User: The target is the mycobacterial acyl carrier protein AcpA.

Target sequence: MKEAINATIQRILRTDRGITANQVLVDDLGFDSLKLFQLITELEDEFDIAISFRDAQNIKTVGDVYTSVAVWFPETAKPAPLGKGTA

Starting nanobody, numbered sequentially along the chain: EVQLVESGGGVVQPGGSLRLSCAASGFTLSDFDMYWYRQAAGIERELIAHIRPEGYTKYVDSVKGRFTISRDNSENTMYLQMNSLRAEDTGLYYCAKLLPRDEDFSLTVIWGQGTLVTVSS

Predicted complex (target, then binder):
């Protein structure tokens, strides 16, 4: 999942630069509105999911992109640690 | 300790209605993104609905117009009102909360035990 998302980001940016979750799409990777729209559209198509315009407005980092996809595939989530439940 | 407890499942005829409850403890439910998932026999859990802290809701196409999320903050409880139920809605229904992303940015989900909804004639 993360590898496929990173490859899509690299394709849109036309780069083989390494992608890390802490990178800010606009400030660190140079995304603009068009590239962000392209990213969302391509991920929706690749994973057969829906990312609403409201959700897209809350995406700032690469990590936010990972979360936006991952909620559709809960079988890929880590189990909660025993005795953990912090907010 | 964070816990989620679903209830309100049952057997209904096609076209019927049910309201599911998700009682939360250990956190203030309205401060977090909350989700409803369901699981039919032999299939992975699927996301069906989401409510944001500010109250914005979204639904997958298969339930849009038939299901409605709501909250009662005084009871720390989320609801799923299900109308116009169909046989394909049969399954275990779970509410879920996300934990903060860990160091490798993997998703961790807290689940309730599930409540069974059976739609049969």

Expert: All structures and binding effects discussed here are predicted rather than measured.

User: What does L99E do to the starting design?

Expert: Leu99, in the binder's CDR3, only grazes target Pro81 and Thr86. The swap is predicted to be damaging, so the start remains the current lead. The candidate cannot be placed reliably on the target, and such light original contacts do not explain the loss.

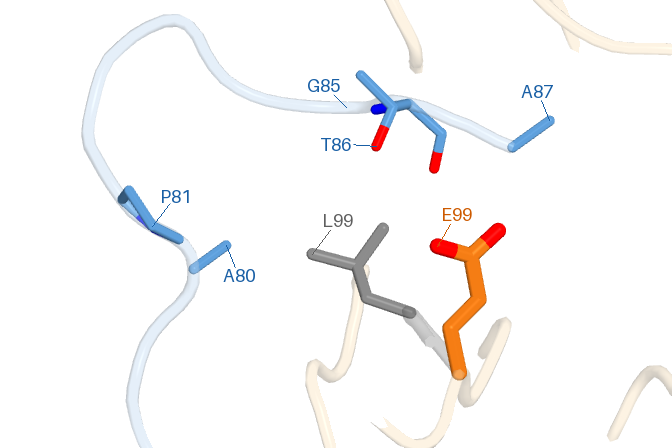
L99E is overlaid on the earlier pose near target Pro81 and Thr86, with the old side chain gray, the new one orange and target residues blue. Here and below, any dashes link polar atoms that lie close in one sampled model; the discussion ignores those that don't recur across predictions.

User: What about R52D?

Expert: Arg52 in CDR2 lies just within reach of target Arg54, Asp55 and Asn58. Reversing its charge is predicted to be tolerated, but the lead stays as it is. Aspartate keeps only a faint contact with Asn58, suggesting that the position contributes little in this design.

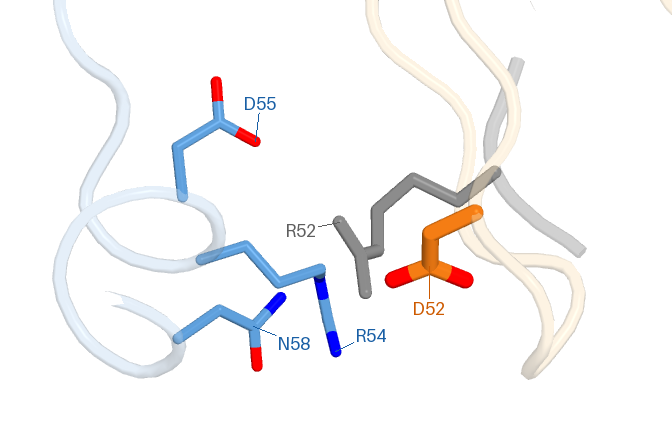
R52D is shown beside target Arg54, Asp55 and Asn58.

User: And R101N?

Expert: Arg101 in CDR3 rests against target Gly63, forms a salt bridge with Asp64 and hydrogen-bonds to Thr67. The candidate is predicted to bind worse and is set aside. No dependable binding arrangement emerges, but a short, neutral asparagine probably cannot reproduce those interactions.

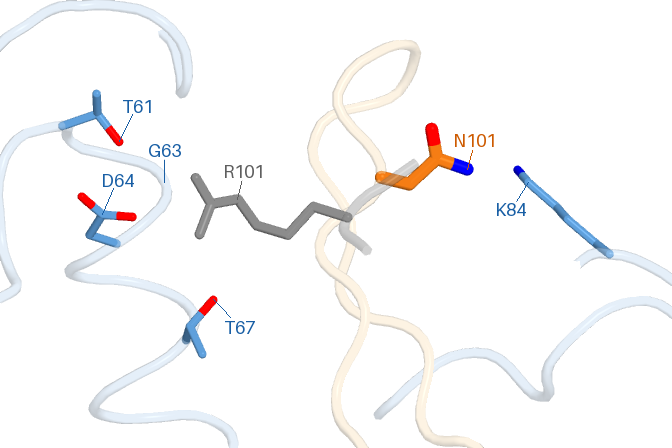
R101N appears with target Gly63, Asp64 and Thr67.

User: How does L107W fare?

Expert: Leu107 in CDR3 contacts target Ala70 and Ala77, and its backbone hydrogen-bonds to that of Lys78. Expected affinity is about the same, and leucine stays. Tryptophan keeps these contacts and also reaches target Lys2 and Tyr66, so there seems to be room for bulk but little reward for it.

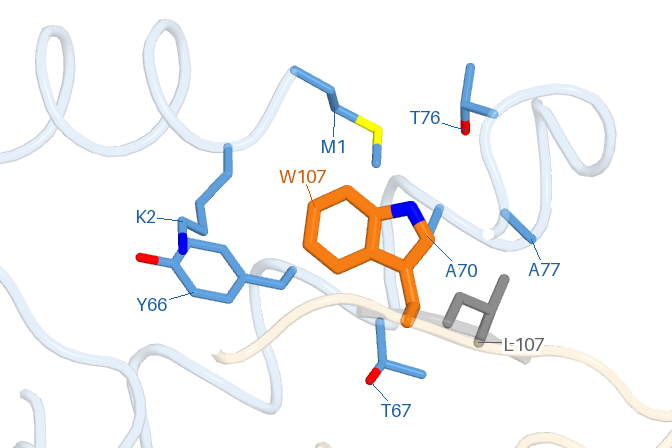
L107W is drawn among target Lys2, Tyr66, Ala70 and Ala77.

User: What happens with L99E + F105G + T108E?

Expert: All three are in CDR3. Leu99 grazes target Pro81 and Thr86, Phe105 lies against target Ala21 and Asn22, and Thr108 against target Lys78 and Ala80. The combination is predicted to be tolerated, without displacing the lead.

The new residues touch the target lightly at most. Elsewhere, binder Arg45 and Asp104 gain salt bridges to target Glu75 and Lys2, respectively, and binder Val109 pairs with the backbone of target Lys78, while binder Arg101 loses its salt bridge. Since L99E alone is expected to hurt, the other swaps may compensate.

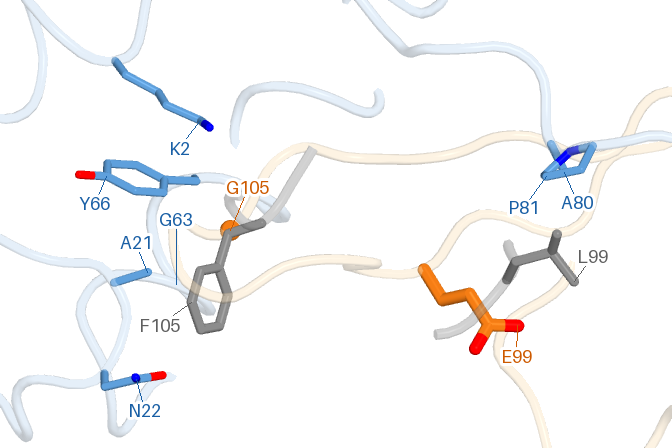
F105G and L99E are shown with target Ala21, Asn22, Tyr66 and Pro81.

User: What about L107P?

Expert: This replaces the CDR3 leucine that meets target Ala70 and Ala77 and bonds to the Lys78 backbone. It is expected to reduce affinity and is not kept. The binding mode becomes uncertain. Proline lacks an amide hydrogen and constrains the chain, so it may disrupt the backbone pairing that leucine and tryptophan both allow.

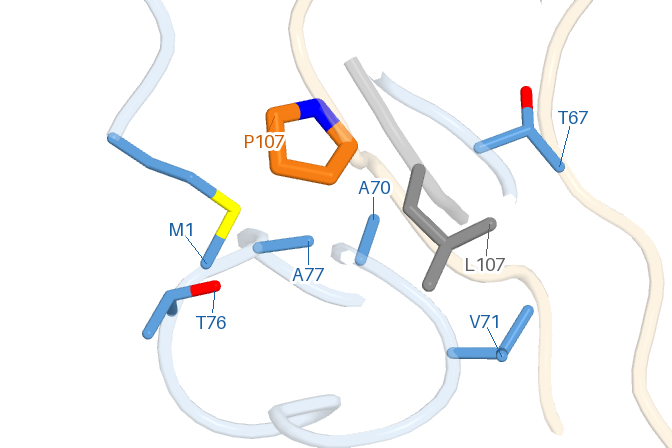
L107P appears near target Ala70, Val71 and Ala77.

User: What does K58Y do?

Expert: Lys58 in CDR2 lies against target Asp55 and forms a salt bridge with it. The swap is predicted to be advantageous, and this candidate becomes the current lead. Tyrosine contacts target Ala50, Ser52 and Trp72, while binder Arg52 settles against target Arg54 and binder Tyr56 gains a hydrogen bond to it. Aromatic packing and these neighboring gains probably outweigh the lost salt bridge and a new approach of like charges between binder Asp33 and target Asp55.

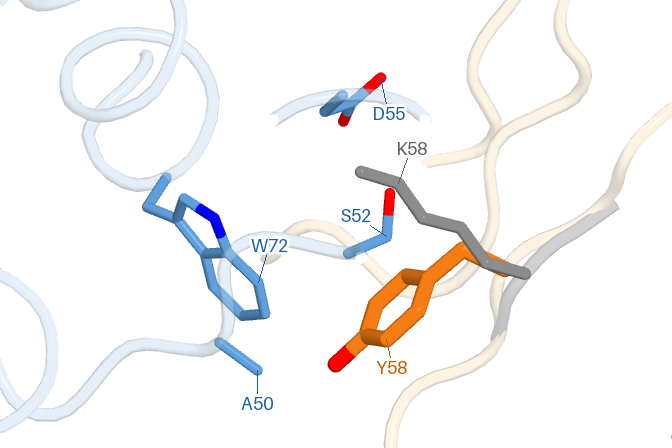
K58Y is shown with target Ala50, Ser52, Asp55 and Trp72.

User: On that lead, how does Y56E fare?

Expert: Tyr56 in CDR2 lies along target Arg54 and hydrogen-bonds to it. The candidate is inferior by the score, so tyrosine stays. Glutamate keeps contact and makes a salt bridge with Arg54, but binder Arg52 loses its packing there and binder Tyr58 leaves target Ala50. The ring may organize this patch in a way that a complementary charge cannot.

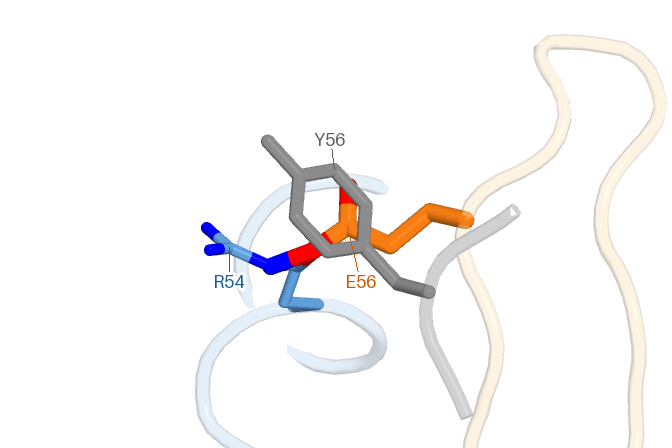
Y56E is drawn beside target Arg54.

User: What does R101N do with binder Tyr58 in place?

Expert: Binder Arg101 still engages target Gly63, Asp64 and Thr67. The swap is again expected to hurt and is dropped. Asparagine makes no lasting target contact, and CDR2 loses some of its hold on target Arg54. New contacts from binder Phe105 to target Lys2 and Tyr66 apparently do not make up the difference.

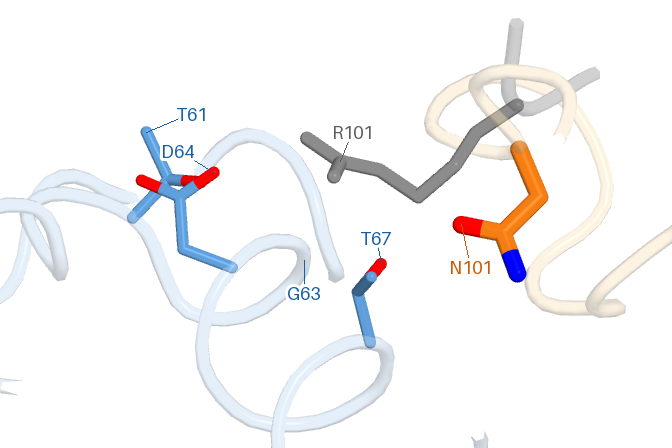
R101N is pictured near target Thr61, Gly63, Asp64 and Thr67.

User: And R101S?

Expert: The same contacts with target Gly63, Asp64 and Thr67 are at stake. This candidate is also predicted to bind worse, leaving the lead unchanged. Serine finds no stable partner, and binder Val2 and Arg52 lose their packing against target Gly85 and Arg54, respectively. Small polar side chains seem too short for this position.

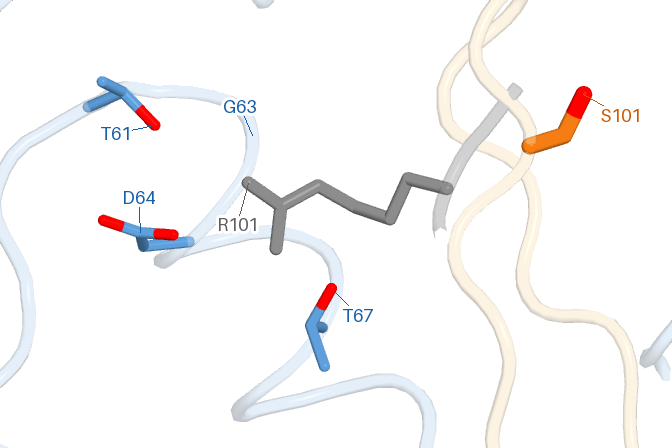
R101S is shown with target Gly63, Asp64 and Thr67.

User: What about D102W?

Expert: Asp102 in CDR3 forms a salt bridge with target Lys78. The swap is predicted to be severely damaging and is rejected. Tryptophan lies against target Ala21, Gly63 and Tyr66, with hydrogen bonds to Thr67 and the Gly63 backbone. However, the original salt bridge is gone, and binder Asp104 loses its links to target Lys78 and Lys2. The loop probably rearranges at the expense of its acidic anchors.

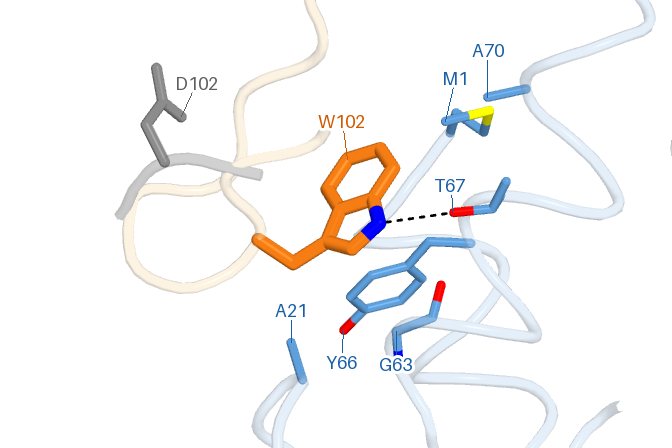
D102W is shown near target Gly63, Tyr66 and Thr67, with the old binder laid onto the new pose.

User: How does L98D fare?

Expert: Leu98 in CDR3 sits against target Val71. The swap is expected to reduce affinity greatly, and the lead stands. No reliable complex is predicted, but burying a carboxylate against a hydrophobic valine is a likely cost.

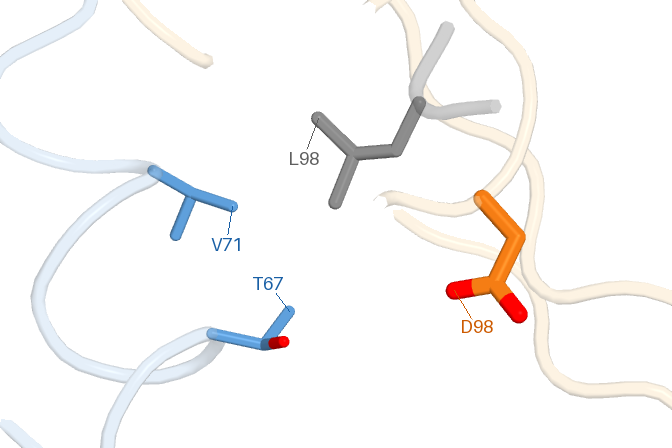
L98D appears beside target Thr67 and Val71.

User: What happens with R52D + Y56F + R101I?

Expert: In the current lead, binder Arg52 contacts target Arg54 and Asn58 and forms a salt bridge with Asp55. Binder Tyr56 bonds to target Arg54, and binder Arg101 engages target Gly63, Asp64 and Thr67. The combination is predicted to bind worse and is not adopted.

Binder Asp52 pairs with target Arg54, the phenylalanine touches that arginine without a hydrogen bond, and the isoleucine meets target Gly63 and Tyr66. Lost polar interactions may outweigh the new contacts, though no single swap can be blamed.

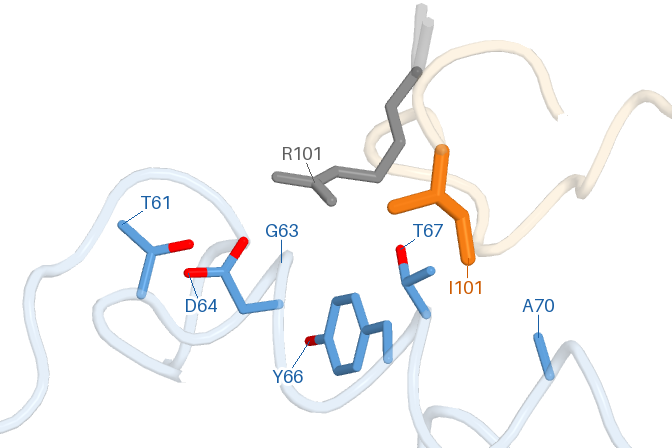
R101I is drawn with target Gly63, Asp64, Tyr66 and Thr67.

User: What does F105G do alone?

Expert: Phe105 in CDR3 now contacts target Ala21 and Gly63, and its backbone hydrogen-bonds to Lys2. The swap is expected to enhance affinity and joins K58Y in the current lead. Glycine only brushes target Ala21 and Tyr66, while binder Arg101 gains a hydrogen bond to the target's Gly63 backbone. The contacts do not fully explain the gain, but removing the ring may let the loop settle with less strain.

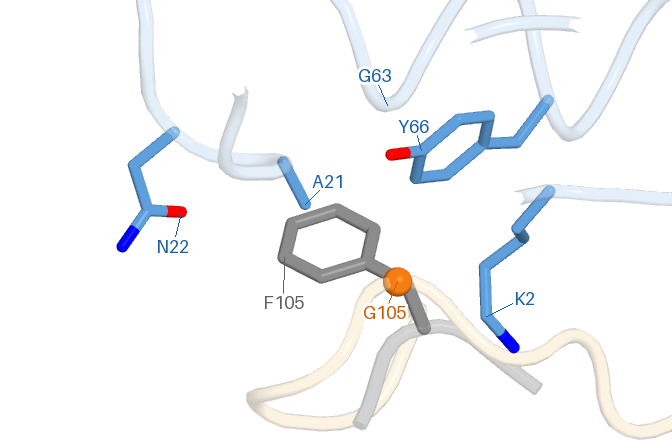
F105G is shown among target Lys2, Ala21, Gly63 and Tyr66.

User: And T108D?

Expert: Thr108 in CDR3 rests on target Ala80. The candidate is inferior by the score, so threonine is retained. Aspartate contacts target Lys78 instead, without forming a salt bridge, and binder Arg52 loses its packing against target Arg54. An unpaired charge may suit this spot less well than threonine.

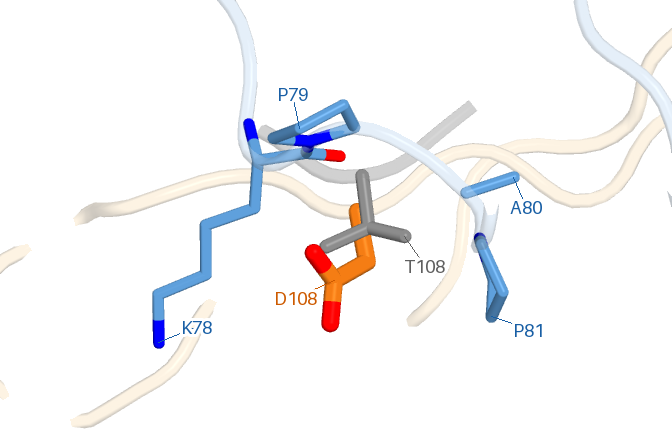
T108D appears alongside target Lys78, Pro79 and Ala80.

User: What about S106R?

Expert: Ser106 in CDR3 hydrogen-bonds to target Lys2 and touches Lys78. The swap is expected to hurt badly and is discarded. Arginine still touches Lys78 but loses the bond to Lys2. Placing a long, positive side chain near two lysines probably causes repulsion.

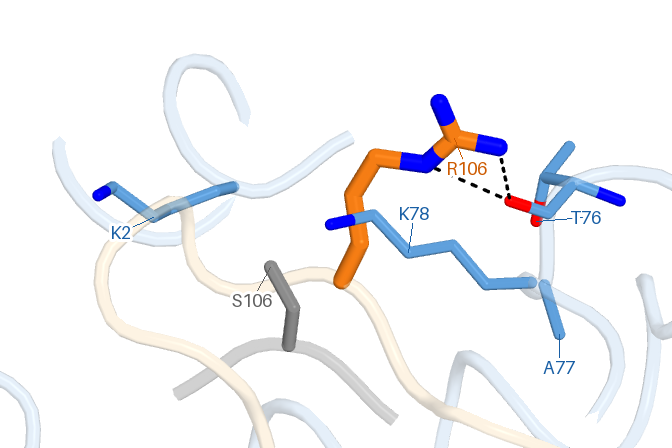
S106R is drawn with target Lys2 and Lys78.

User: How does L98W + R101H + E103F fare?

Expert: Within CDR3, Leu98 contacts target Val71, Arg101 engages target Gly63, Asp64 and Thr67, and Glu103 skims target Ala21. The candidate is predicted to bind better, and all three swaps enter the current lead.

Tryptophan spreads across target Ala70, Val71, Pro74 and Ala77. Histidine meets target Ala21 and Gly63 without arginine's salt bridge, and phenylalanine only skims Ala21. Binder Leu107 shifts from target Ala70 to Tyr66 and Thr67, and binder Val109 gains a backbone hydrogen bond with target Lys78. Fuller coverage of the hydrophobic patch is a plausible reason, but the credit belongs to the combination.

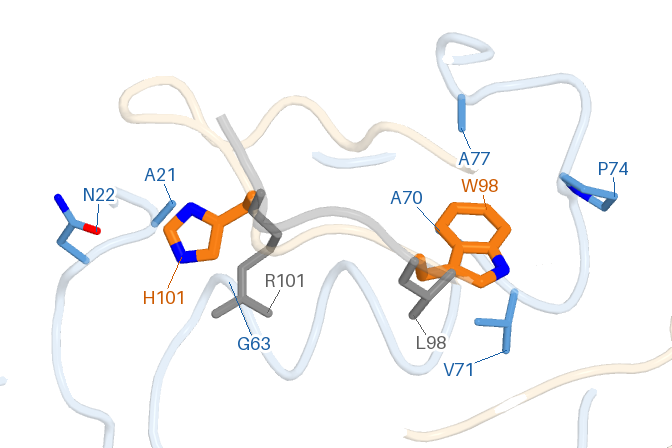
R101H and L98W are shown with target Ala21, Gly63, Ala70, Val71, Pro74 and Ala77.

User: What does H101M do from there?

Expert: Binder His101 sits against target Ala21 and Gly63. The swap is predicted to be damaging, so histidine stays. Methionine keeps Gly63 but trades Ala21 for Tyr66, and the backbone hydrogen bond to target Lys2 passes from binder Asp104 to Gly105. A compact polar ring may position this loop better than a flexible nonpolar chain.

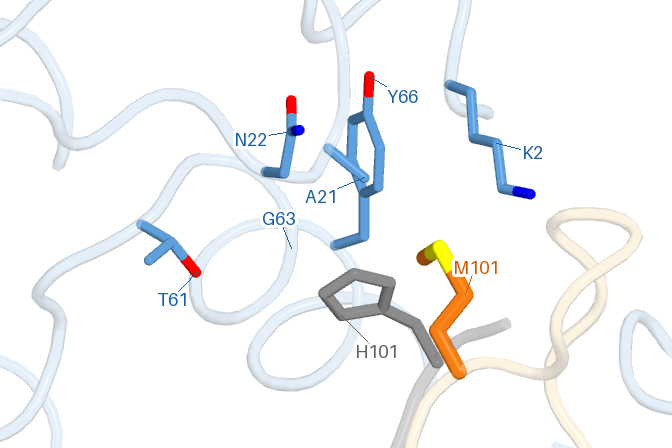
H101M appears near target Ala21, Gly63 and Tyr66.

User: And S106D?

Expert: Binder Ser106 now has only glancing contact with target Lys2 and Lys78. The swap is predicted to be tolerated, and the lead is unchanged. Aspartate forms a salt bridge with Lys2 and rests against Lys78, but binder Val109 loses its backbone bond to target Ala80. The gain and the loss may cancel.

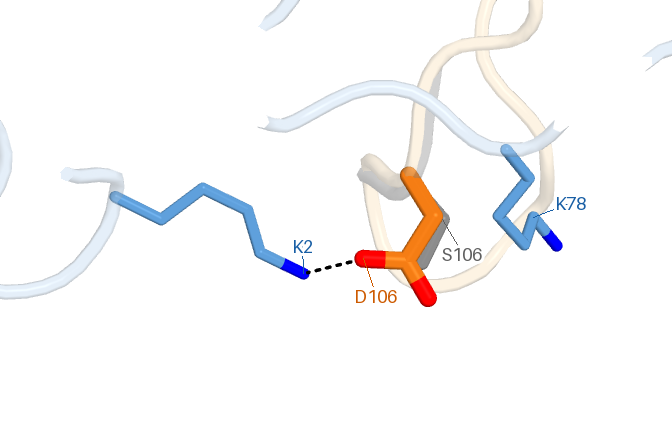
S106D is shown beside target Lys2 and Lys78.

User: Which design is best overall?

Expert: The lead carrying K58Y + L98W + R101H + E103F + F105G is predicted to bind far better than the start, and its interface is modelled with confidence.

Final sequence: EVQLVESGGGVVQPGGSLRLSCAASGFTLSDFDMYWYRQAAGIERELIAHIRPEGYTYYVDSVKGRFTISRDNSENTMYLQMNSLRAEDTGLYYCAKWLPHDFDGSLTVIWGQGTLVTVSS

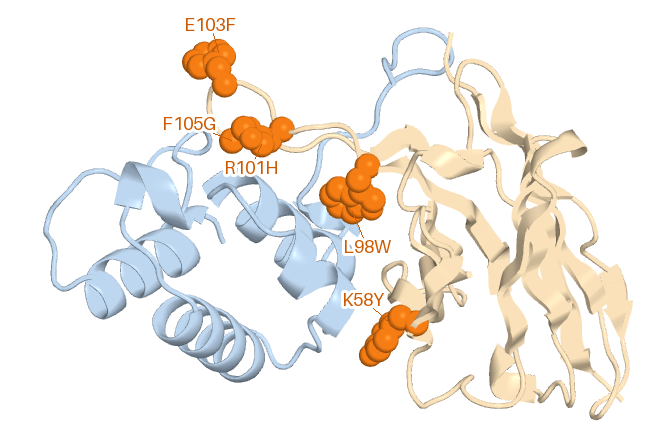
The whole final complex shows the target in pale blue and the binder in pale orange, with side chains that differ from the start as orange spheres.

User: What does this target want from a binder?

Expert: The predictions favor hydrophobic and aromatic cover over target Ala70, Val71, Trp72, Pro74 and Ala77. Binder Tyr35, Tyr37, Trp98 and Trp111 gather around target Val71 and Pro74, while binder Leu47, Tyr58 and Val60 meet target Trp72. Tyrosine at binder position 58 is supported by a single swap, whereas tryptophan at 98 is supported only in combination.

They also favor backbone pairing of binder Leu107 and Val109 with the target loop around Lys78 and Ala80, and keeping binder Tyr56 against target Arg54. In CDR3, the preferences are aspartate at 102, glycine at 105, serine or aspartate at 106 and threonine at 108. Position 101 suits arginine or, alongside its accompanying swaps, histidine.

On the binder, the predictions argue against acidic swaps at 56, 98, 99 and 108, asparagine, serine or methionine at 101, and proline at 107. The largest expected losses come from aspartate at 98, tryptophan at 102 and arginine at 106. An added salt bridge or a larger side chain seems worthwhile only when the surrounding interface holds together.